Binding a charged helical surface: a nanobody worked through by question and answer

The site on this target poses a chemical problem. It is mostly helix, with glutamates and lysines crowded around small apolar patches of alanine, valine and isoleucine. A binder has to cover the greasy patches while giving the surrounding charges acceptable partners. The target is a DUF4168 domain-containing protein from Polaribacter, and the sequence shown may be only one domain of it. Every structure and every outcome here is computed; none is a measured affinity.

Target: MKKVVLLVFIVLISLSTYSQKRFETAAKTTVEKMQKVISISEAEAEAIYKVELNSNKKRAEVRKENAGNKTEIQALMKEINQDKFQEIRKIIGKKKFQEWSSFLKEERSKK

Starting nanobody: DVQLVESGGGLVQPGGSLRLSCAASESISSDDYMAWYRQGPGEQRELVAVIDGDGSAGYADSVKGRFTISRDNAKNMVYLLMSNLRPEDTAVYYCNRLPGGPWGQGTQVTVSS

Structure prediction before any mutation:
């Protein structure tokens, strides 16, 4: 009994740590891709990392809290993505944001 | 929404120093990034400095080595220490939280002989 409860706790802690690492890796990957497409400063890269990480966490929260309600999930995902892009535009400015947005649109159209 | 009020701007000669202050209306979470932006005449607003909850800081290339961002969470304050100021640093400076709300009025810094 106690050994099984302890093992479940260890597994749950490990799964939580894995989820956090996955969100961090995804945010880092996005910043690295952005750095190849547009010129961004050290400060901009750090700020964008925070915005991407927060958005990744919010999306995961929305899916968990609204399980089974696909319409609500879709609406909330749209809002989270819009807020994210508004924050990125604030960070890098209109011109760089237009360049990044154009790259993303072109990348999606190739698939 | 947290309100942020900038102060400490003024007229200074090239090579001079200023310290800008940013007062928050509510506690600043240790998870929040705090940032300084600036907007020069006819320019787009640009990110100047950012500081995370652990005190790690990042800077725009144009100010690296001359500006220092810091935070005092106990006093709900964020600071920007500017040294060796240049005419190109002339701008309205804004404090903001990441992610943040609308922009405030900012504080004017003018570097001129």
């Amino acid at each position: 009994m106690k050994k099984v409860v302890l093992l479940v706790f260890i597994v749950l802690i490990s799964l939580s740590t894995y989820s956090q690492k996955r969100f961090e890796t995804a945010a880092k990957t996005t910043v690295e891709k952005m750095q190849k497409v547009i010129s961004i400063s050290e400060a901009e890269a750090e700020a964008i990392y925070k915005v991407e990480l927060n958005s990744n966490k919010k999306r995961a929260e929305v899916r968990k809290e609204n399980a089974g309600n696909k319409t609500e999930i879709q609406a909330l995902m749209k809002e989270i993505n819009q807020d994210k892009f508004q924050e990125i535009r604030k960070i890098i400015g209109k011109k760089k944001f237009q360049e990044w947005s154009s790259f993303l649109k072109e990348e999606r159209s190739k698939k | 929404d947290v309100q942020l009020v900038e102060s400490g701007g003024g007229l200074v000669q090239p090579g001079g120093s200023l310290r800008l202050s940013c007062a928050a209306s509510e506690s600043i979470s240790s998870d929040d990034y705090m940032a300084w932006y600036r907007q020069g005449p006819g320019e787009q607003r640009e990110l100047v400095a950012v500081i995370d909850g652990d005190g790690s800081a990042g800077y725009a290339d144009s100010v690296k080595g001359r500006f220092t961002i810091s935070r005092d969470n106990a006093k709900n304050m964020v600071y920007l220490l500017m040294s060796n100021l240049r005419p190109e640093d002339t701008a309205v400076y804004y404090c903001n939280r990441l992610p943040g709300g609308p922009w405030g009025q900012g504080t004017q810094v003018t570097v001129s002989s």

Numbering runs sequentially along each chain. In the starting model, the binder's V50 and L47 lie against the target's A43, the binder's L98 sits on the target's A47 and I91, and P99 touches the target's E87. Binder K64 pairs with target E42. Each candidate below is compared with the current lead, which changes only when a candidate is predicted to beat it.

Problem: G58 is in CDR2 and L98 in CDR3. Would one anticipate the G58K/L98F variant to bind the target less well than the current lead?

Solution: No; better binding is predicted, and both mutations carry forward. G58 offers only a backbone hydrogen bond to target E46. K58 instead lays a long side chain over E42, A43 and E46, where its positive charge probably suits the two glutamates. F98 keeps A47 and I91 and adds K50 and V51. The two changes came together, so neither earns the credit alone.

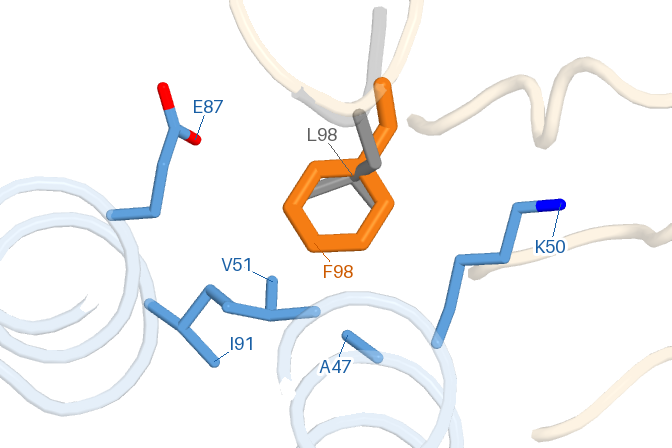
L98F beside target A47, K50, V51, E87 and I91, with the old side chain gray, the new one orange and the target's residues blue. In every panel, a dashed line is a polar contact in that particular model; the text follows the consensus of the predictions, so the two can differ.

Problem: Y33 is in CDR1, and K58 is the newly placed lysine. Is binding to the target worse or better with Y33L/K58G?

Solution: Far worse, by prediction, so the lead stays. Y33 packs on target E46 and K50 and hydrogen-bonds to E46; L33 rests on A47 instead. G58 hardly reaches E42, A43 and E46. Losing the lysine's charge beside two glutamates is a likely cost, though the pair leaves the shares unresolved.

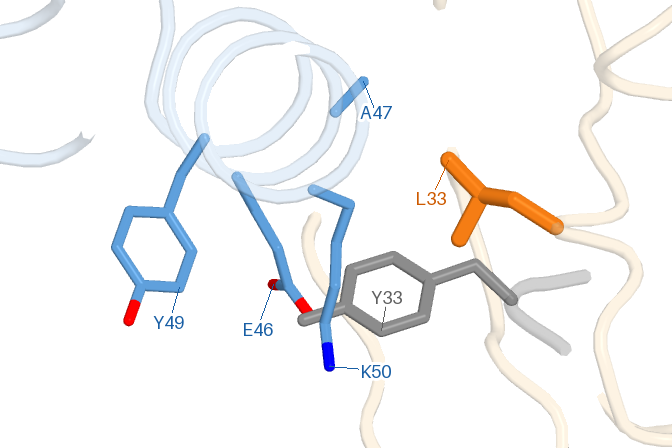
Y33L beside target E46, A47, Y49 and K50.

Problem: V50 and Y59 both belong to CDR2. Does the binder bind the target better with V50A/Y59G?

Solution: No, far worse is the prediction, and the lead stays. In the lead, V50 packs on target A43 and E46, while Y59 pairs backbone to backbone with A43. The variant gives no trustworthy pose, so there are no new contacts to read. Less apolar surface and a more flexible backbone may both hurt.

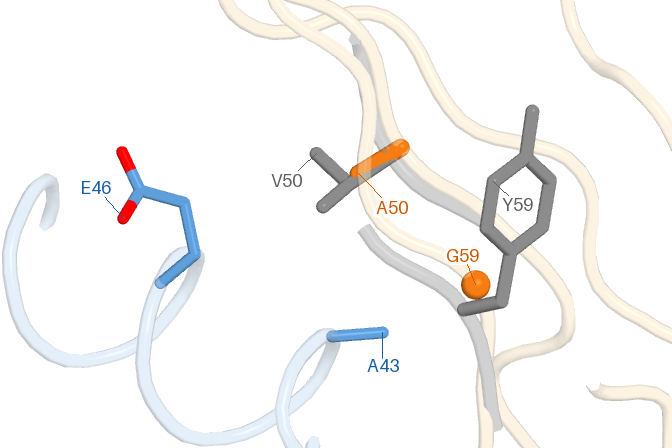
V50A and Y59G near target A43 and E46, with the variant laid onto the earlier design's pose.

Problem: G100 and G101 are neighbors in CDR3. Sort G100Y/G101Y into one of three bins: stronger binder, weaker binder, or no change.

Solution: Weaker binder, as modelled; the lead stays. Y100 keeps the backbone hydrogen bond to target E87 and adds packing on D83 and E87, and Y101 gains a backbone hydrogen bond to K90. The contacts therefore don't explain the loss. Two bulky residues in place of glycines may strain the loop.

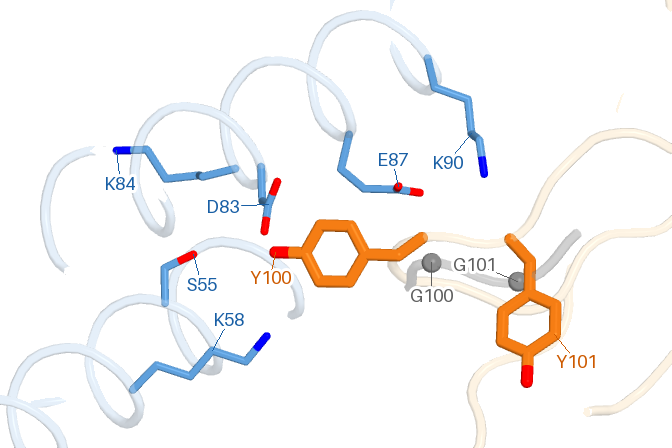
G100Y and G101Y beside target D83, E87 and K90.

Problem: The CDR3 phenylalanine is turned back to leucine, on its own. Would one anticipate the F98L variant to bind the target less well than the current lead?

Solution: No; better binding is predicted, and L98 returns to the lead beside K58. F98 touches target A47, K50, V51 and I91, whereas L98 keeps only A47 and I91. Contact count alone would suggest the opposite, so a better fit for the smaller side chain is only an inference.

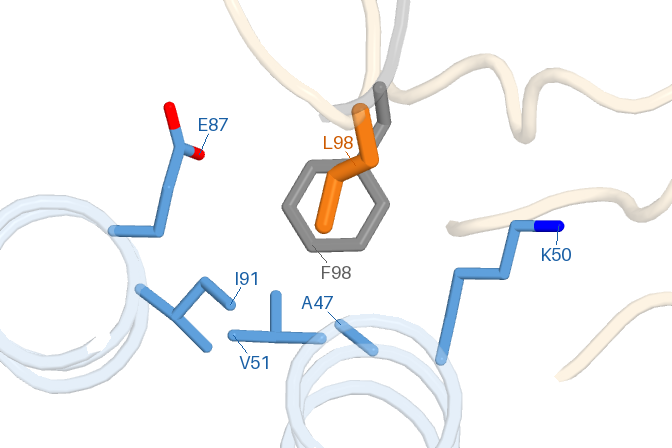
F98L beside target A47, K50, V51, E87 and I91.

Problem: Y33 in CDR1 and P99 in CDR3 change together. Is binding to the target worse or better with Y33L/P99W?

Solution: Better, by prediction, and both mutations carry forward. P99 scarcely meets target N54 and E87; W99 spreads over V51, N54, D83, K84 and E87 and adds a backbone hydrogen bond to E87. L33 gives up tyrosine's hydrogen bond to E46 but packs on A47 and K50. Binder D52 also gains a salt bridge with K50. Tryptophan's large aromatic surface is a plausible contributor, but the pair shares the credit.

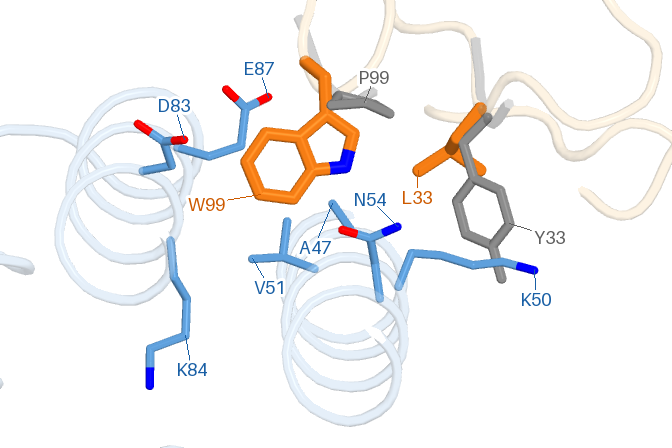
Y33L and P99W beside target A47, K50, V51, N54, D83, K84 and E87.

Problem: D52 and Y59 are both in CDR2. Does the binder bind the target better with D52W/Y59F?

Solution: No, worse is the prediction, and the lead stays. D52 forms a salt bridge with target K50, though it also sits near the like-charged E46. W52 packs on Y49 and K50 and hydrogen-bonds to E46, but cannot replace the charge pair. F59 loses the backbone pairing with A43. Either loss could matter.

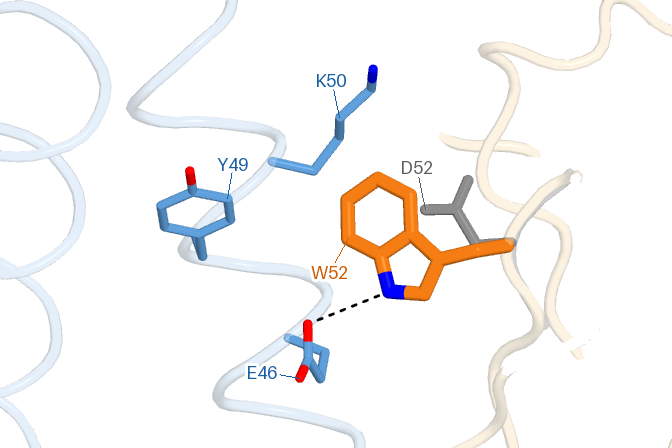
D52W beside target E46, Y49 and K50.

Problem: L33 in CDR1 becomes a large aromatic, and W99 in CDR3 becomes a smaller one. Sort L33W/W99F into one of three bins: stronger binder, weaker binder, or no change.

Solution: Weaker binder, as modelled; the lead stays. F99 keeps most of tryptophan's contacts, including the backbone hydrogen bond to target E87, and loses K84. W33 trades A47 for E46. Elsewhere, D52 loses its salt bridge with K50, and L98 leaves E87 and I91. The bulkier residue at 33 may disturb its neighbors, though the pair cannot confirm it.

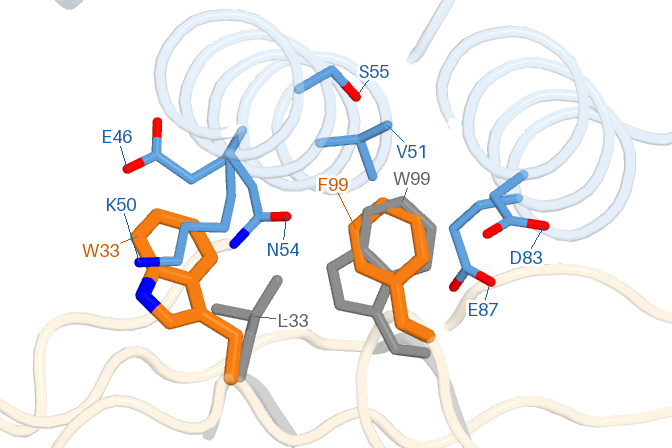
L33W and W99F beside target E46, K50, V51, N54, D83 and E87.

Problem: L98 and G100, both in CDR3, take on opposite charges. Would one anticipate the L98K/G100E variant to bind the target less well than the current lead?

Solution: Yes, far weaker binding is predicted, and the lead stays. L98 packs on target K50, V51, E87 and I91, while K98 holds no steady contact, nor does E100. W99 shifts onto A47 and I91, giving up N54, D83 and its hydrogen bond to E87. A charged side chain probably suits this partly apolar pocket poorly.

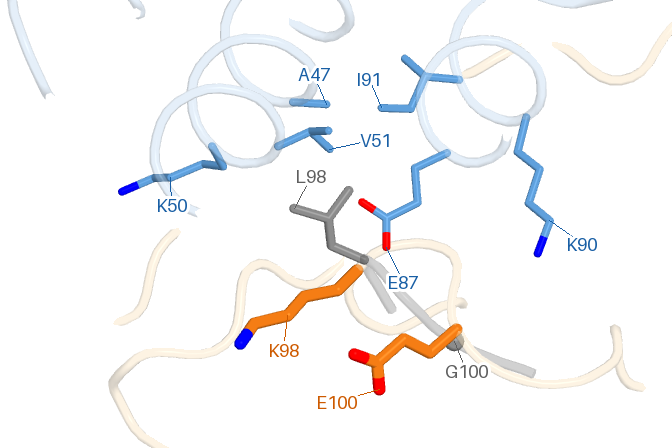
L98K and G100E beside target A47, K50, V51, E87, K90 and I91.

Problem: D52 in CDR2 is lengthened while L98 in CDR3 becomes aromatic. Is binding to the target worse or better with D52E/L98F?

Solution: Far worse, by prediction; the lead stays. E52 has the same charge as D52 but loses the salt bridge with target K50, and it remains near the like-charged E46. F98 trades K50 and E87 for A47. The longer acid seems poorly placed, but F98 may be equally to blame.

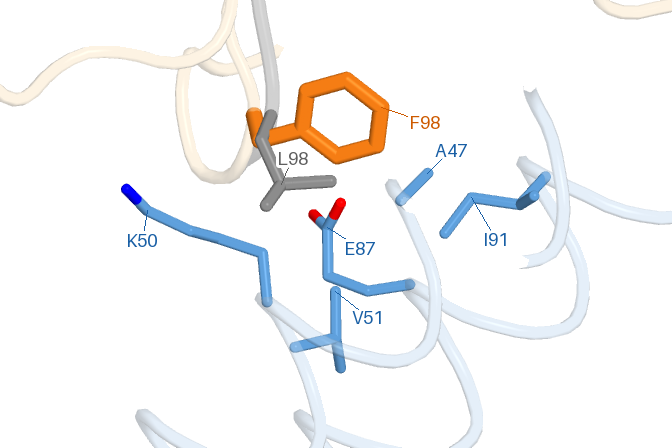
L98F beside target A47, K50, V51, E87 and I91.

Problem: G100 in CDR3 gains a small polar side chain. Does the binder bind the target better with G100S?

Solution: No, about the same is predicted, so the lead stays. G100 only grazes target E87 and K90. S100 makes a backbone hydrogen bond to K90, and binder N96 gains a hydrogen bond there too, with no predicted benefit. The contacts don't say why, but so small a residue appears to be tolerated.

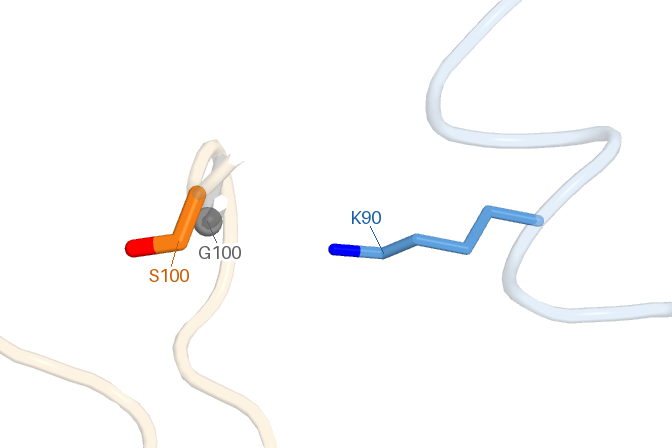
G100S beside target K90.

Problem: K58 in CDR2 is exchanged for the other long basic residue. Sort K58R into one of three bins: stronger binder, weaker binder, or no change.

Solution: No change, as modelled; the lead stays. Lysine and arginine both pack on target E42, A43 and E46. Both are long and positively charged, which probably explains why they are interchangeable here.

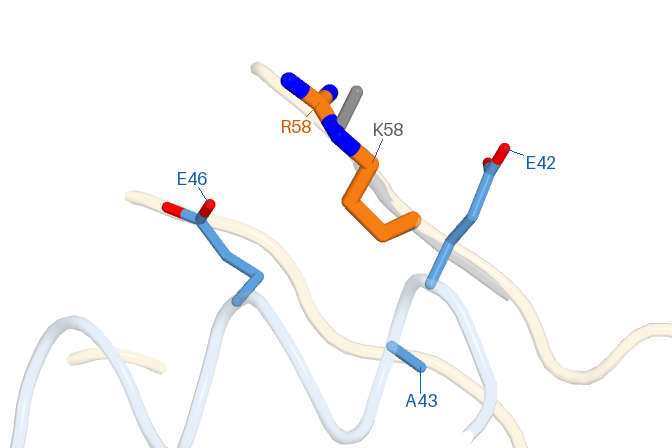
K58R beside target E42, A43 and E46.

Problem: L33 in CDR1 and Y59 in CDR2 change together. Would one anticipate the L33I/Y59H variant to bind the target less well than the current lead?

Solution: Yes, weaker binding is predicted, and the lead stays. I33 keeps target K50 but loses A47. H59 drops the backbone pairing with A43 and only brushes E42 and A43. L98 also moves, gaining A47 but losing K50, V51 and E87. The weakened CDR2 pairing may contribute, but the two mutations can't be separated.

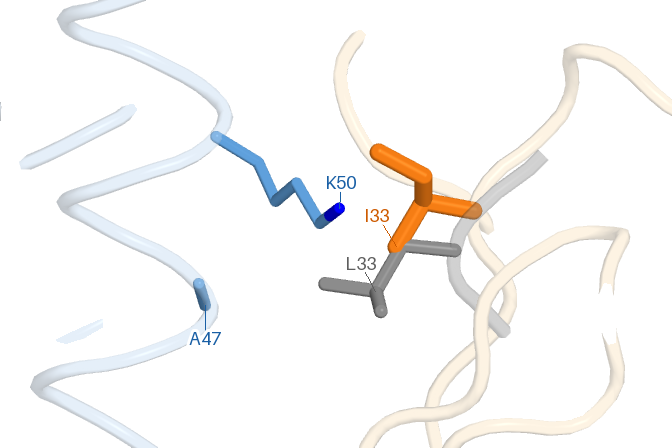
L33I beside target A47 and K50.

Problem: K58 in CDR2 loses its charge while L98 in CDR3 gains one. Is binding to the target worse or better with K58F/L98R?

Solution: Far worse, by prediction; the lead stays. K58 had covered target E42, A43 and E46, and L98 had covered K50, V51, E87 and I91. No reliable pose emerges for the variant, so its contacts are unknown. Removing a positive charge near glutamates and placing one in a partly apolar pocket are both plausible faults.

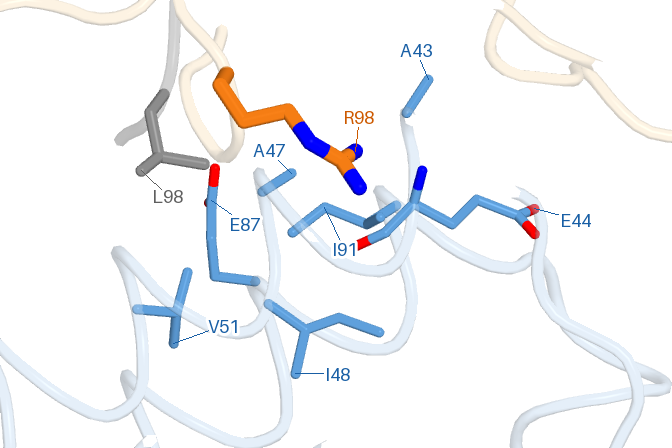
L98R near target A47, V51, E87 and I91, with the variant laid onto the earlier design's pose.

Problem: L98 in CDR3 becomes the largest aromatic, with nothing else altered. Does the binder bind the target better with L98W?

Solution: No, far worse is the prediction, and the lead stays. Leucine's packing on target K50, V51, E87 and I91 has no dependable counterpart, because the variant yields no reliable pose. As a single mutation, though, it puts the fault at this position: tryptophan is probably too large for the space.

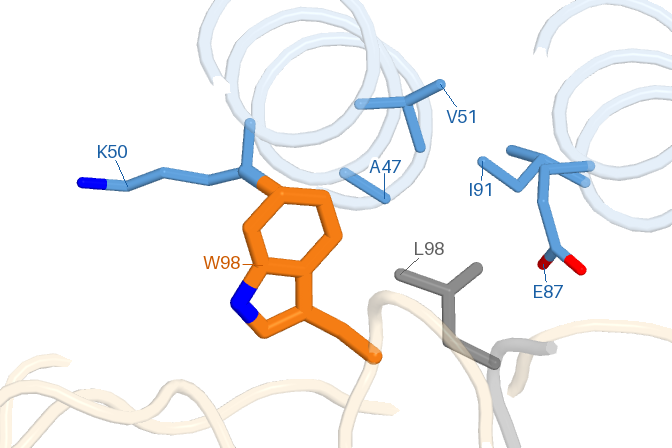
L98W beside target A47, K50, V51, E87 and I91.

Problem: L33 in CDR1 and D52 in CDR2 change together. Sort L33M/D52F into one of three bins: stronger binder, weaker binder, or no change.

Solution: Weaker binder, as modelled; the lead stays. M33 keeps target A47 but loses K50. F52 packs on E46 and K50, yet the salt bridge with K50 is gone. Binder V50 also leaves E46, and L98 leaves I91. Losing the charge pair is a reasonable suspect, not a proven one.

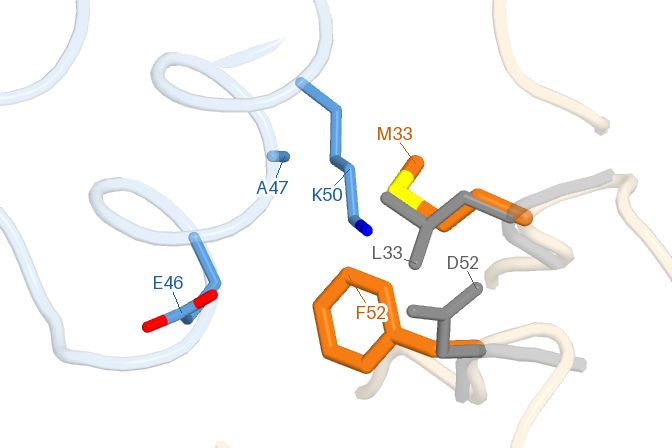
L33M and D52F beside target E46, A47 and K50.

Problem: D52 in CDR2 becomes aromatic while W99 in CDR3 becomes a smaller aliphatic. Would one anticipate the D52Y/W99I variant to bind the target less well than the current lead?

Solution: Yes, far weaker binding is predicted, and the lead stays. At stake are D52's salt bridge with target K50 and W99's broad packing on V51, N54, D83, K84 and E87. With no reliable pose, the new contacts can't be read. Isoleucine offers less surface than tryptophan, which may be part of the loss.

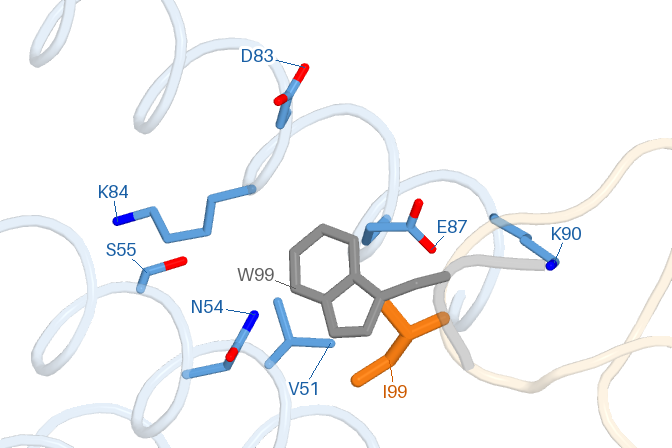
W99I beside target V51, N54, D83, K84 and E87.

Problem: L98 in CDR3 is replaced, alone, by a polar residue of similar size. Is binding to the target worse or better with L98N?

Solution: Far worse, by prediction; the lead stays. N98 only grazes target E87, losing leucine's hold on K50, V51 and I91. W99 moves onto A47 and I91 and gives up N54 and D83. Asparagine's polarity probably suits this pocket poorly.

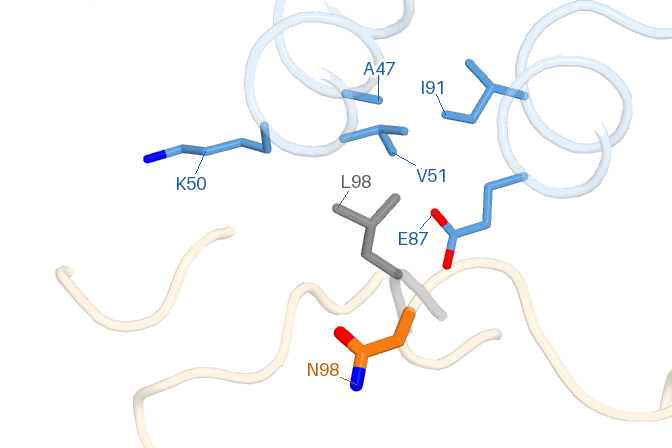
L98N beside target A47, K50, V51, E87 and I91.

The best design overall is therefore the one that became the lead with Y33L/P99W. It differs from the start by G58K, Y33L and P99W, and is predicted to bind far better.

Final nanobody: DVQLVESGGGLVQPGGSLRLSCAASESISSDDLMAWYRQGPGEQRELVAVIDGDGSAKYADSVKGRFTISRDNAKNMVYLLMSNLRPEDTAVYYCNRLWGGPWGQGTQVTVSS

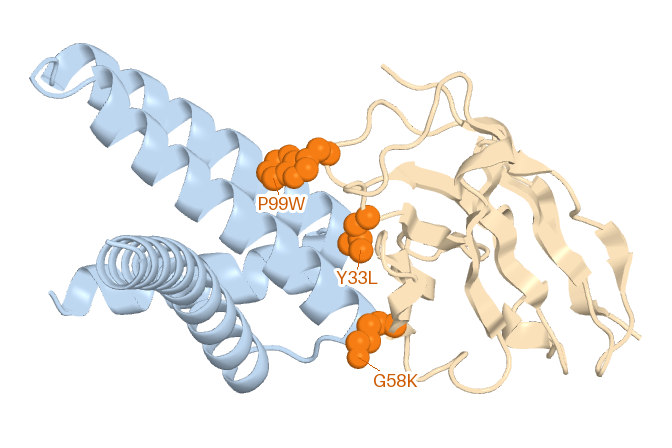
The whole final complex, with the target pale blue, the binder pale orange and the side chains that differ from the start as orange spheres.

What do the predictions favor against this target? The clearest lesson is at binder position 98, which wants leucine: medium-sized and apolar, set among target K50, V51, E87 and I91. Asparagine and tryptophan each fail alone, phenylalanine gave way to leucine in a direct swap, and lysine and arginine appear only in failing pairs. Position 58 favors a long, positively charged side chain over target E42, A43 and E46, with lysine and arginine equivalent.

Other lessons are less certain because the mutations came in pairs. Position 99 seems to want tryptophan's broad surface across V51, N54, D83, K84 and E87. Position 33 does best so far with leucine near A47 and K50. Aspartate at 52, paired with target K50, looks worth keeping, since every candidate that replaced it fell. So does Y59, whose backbone pairs with A43. Position 100 accepts serine, while the candidates with tyrosine or glutamate there did worse. Above all, avoid charge, polarity or excess bulk at 98, and don't assume that more contacts mean a stronger predicted binder.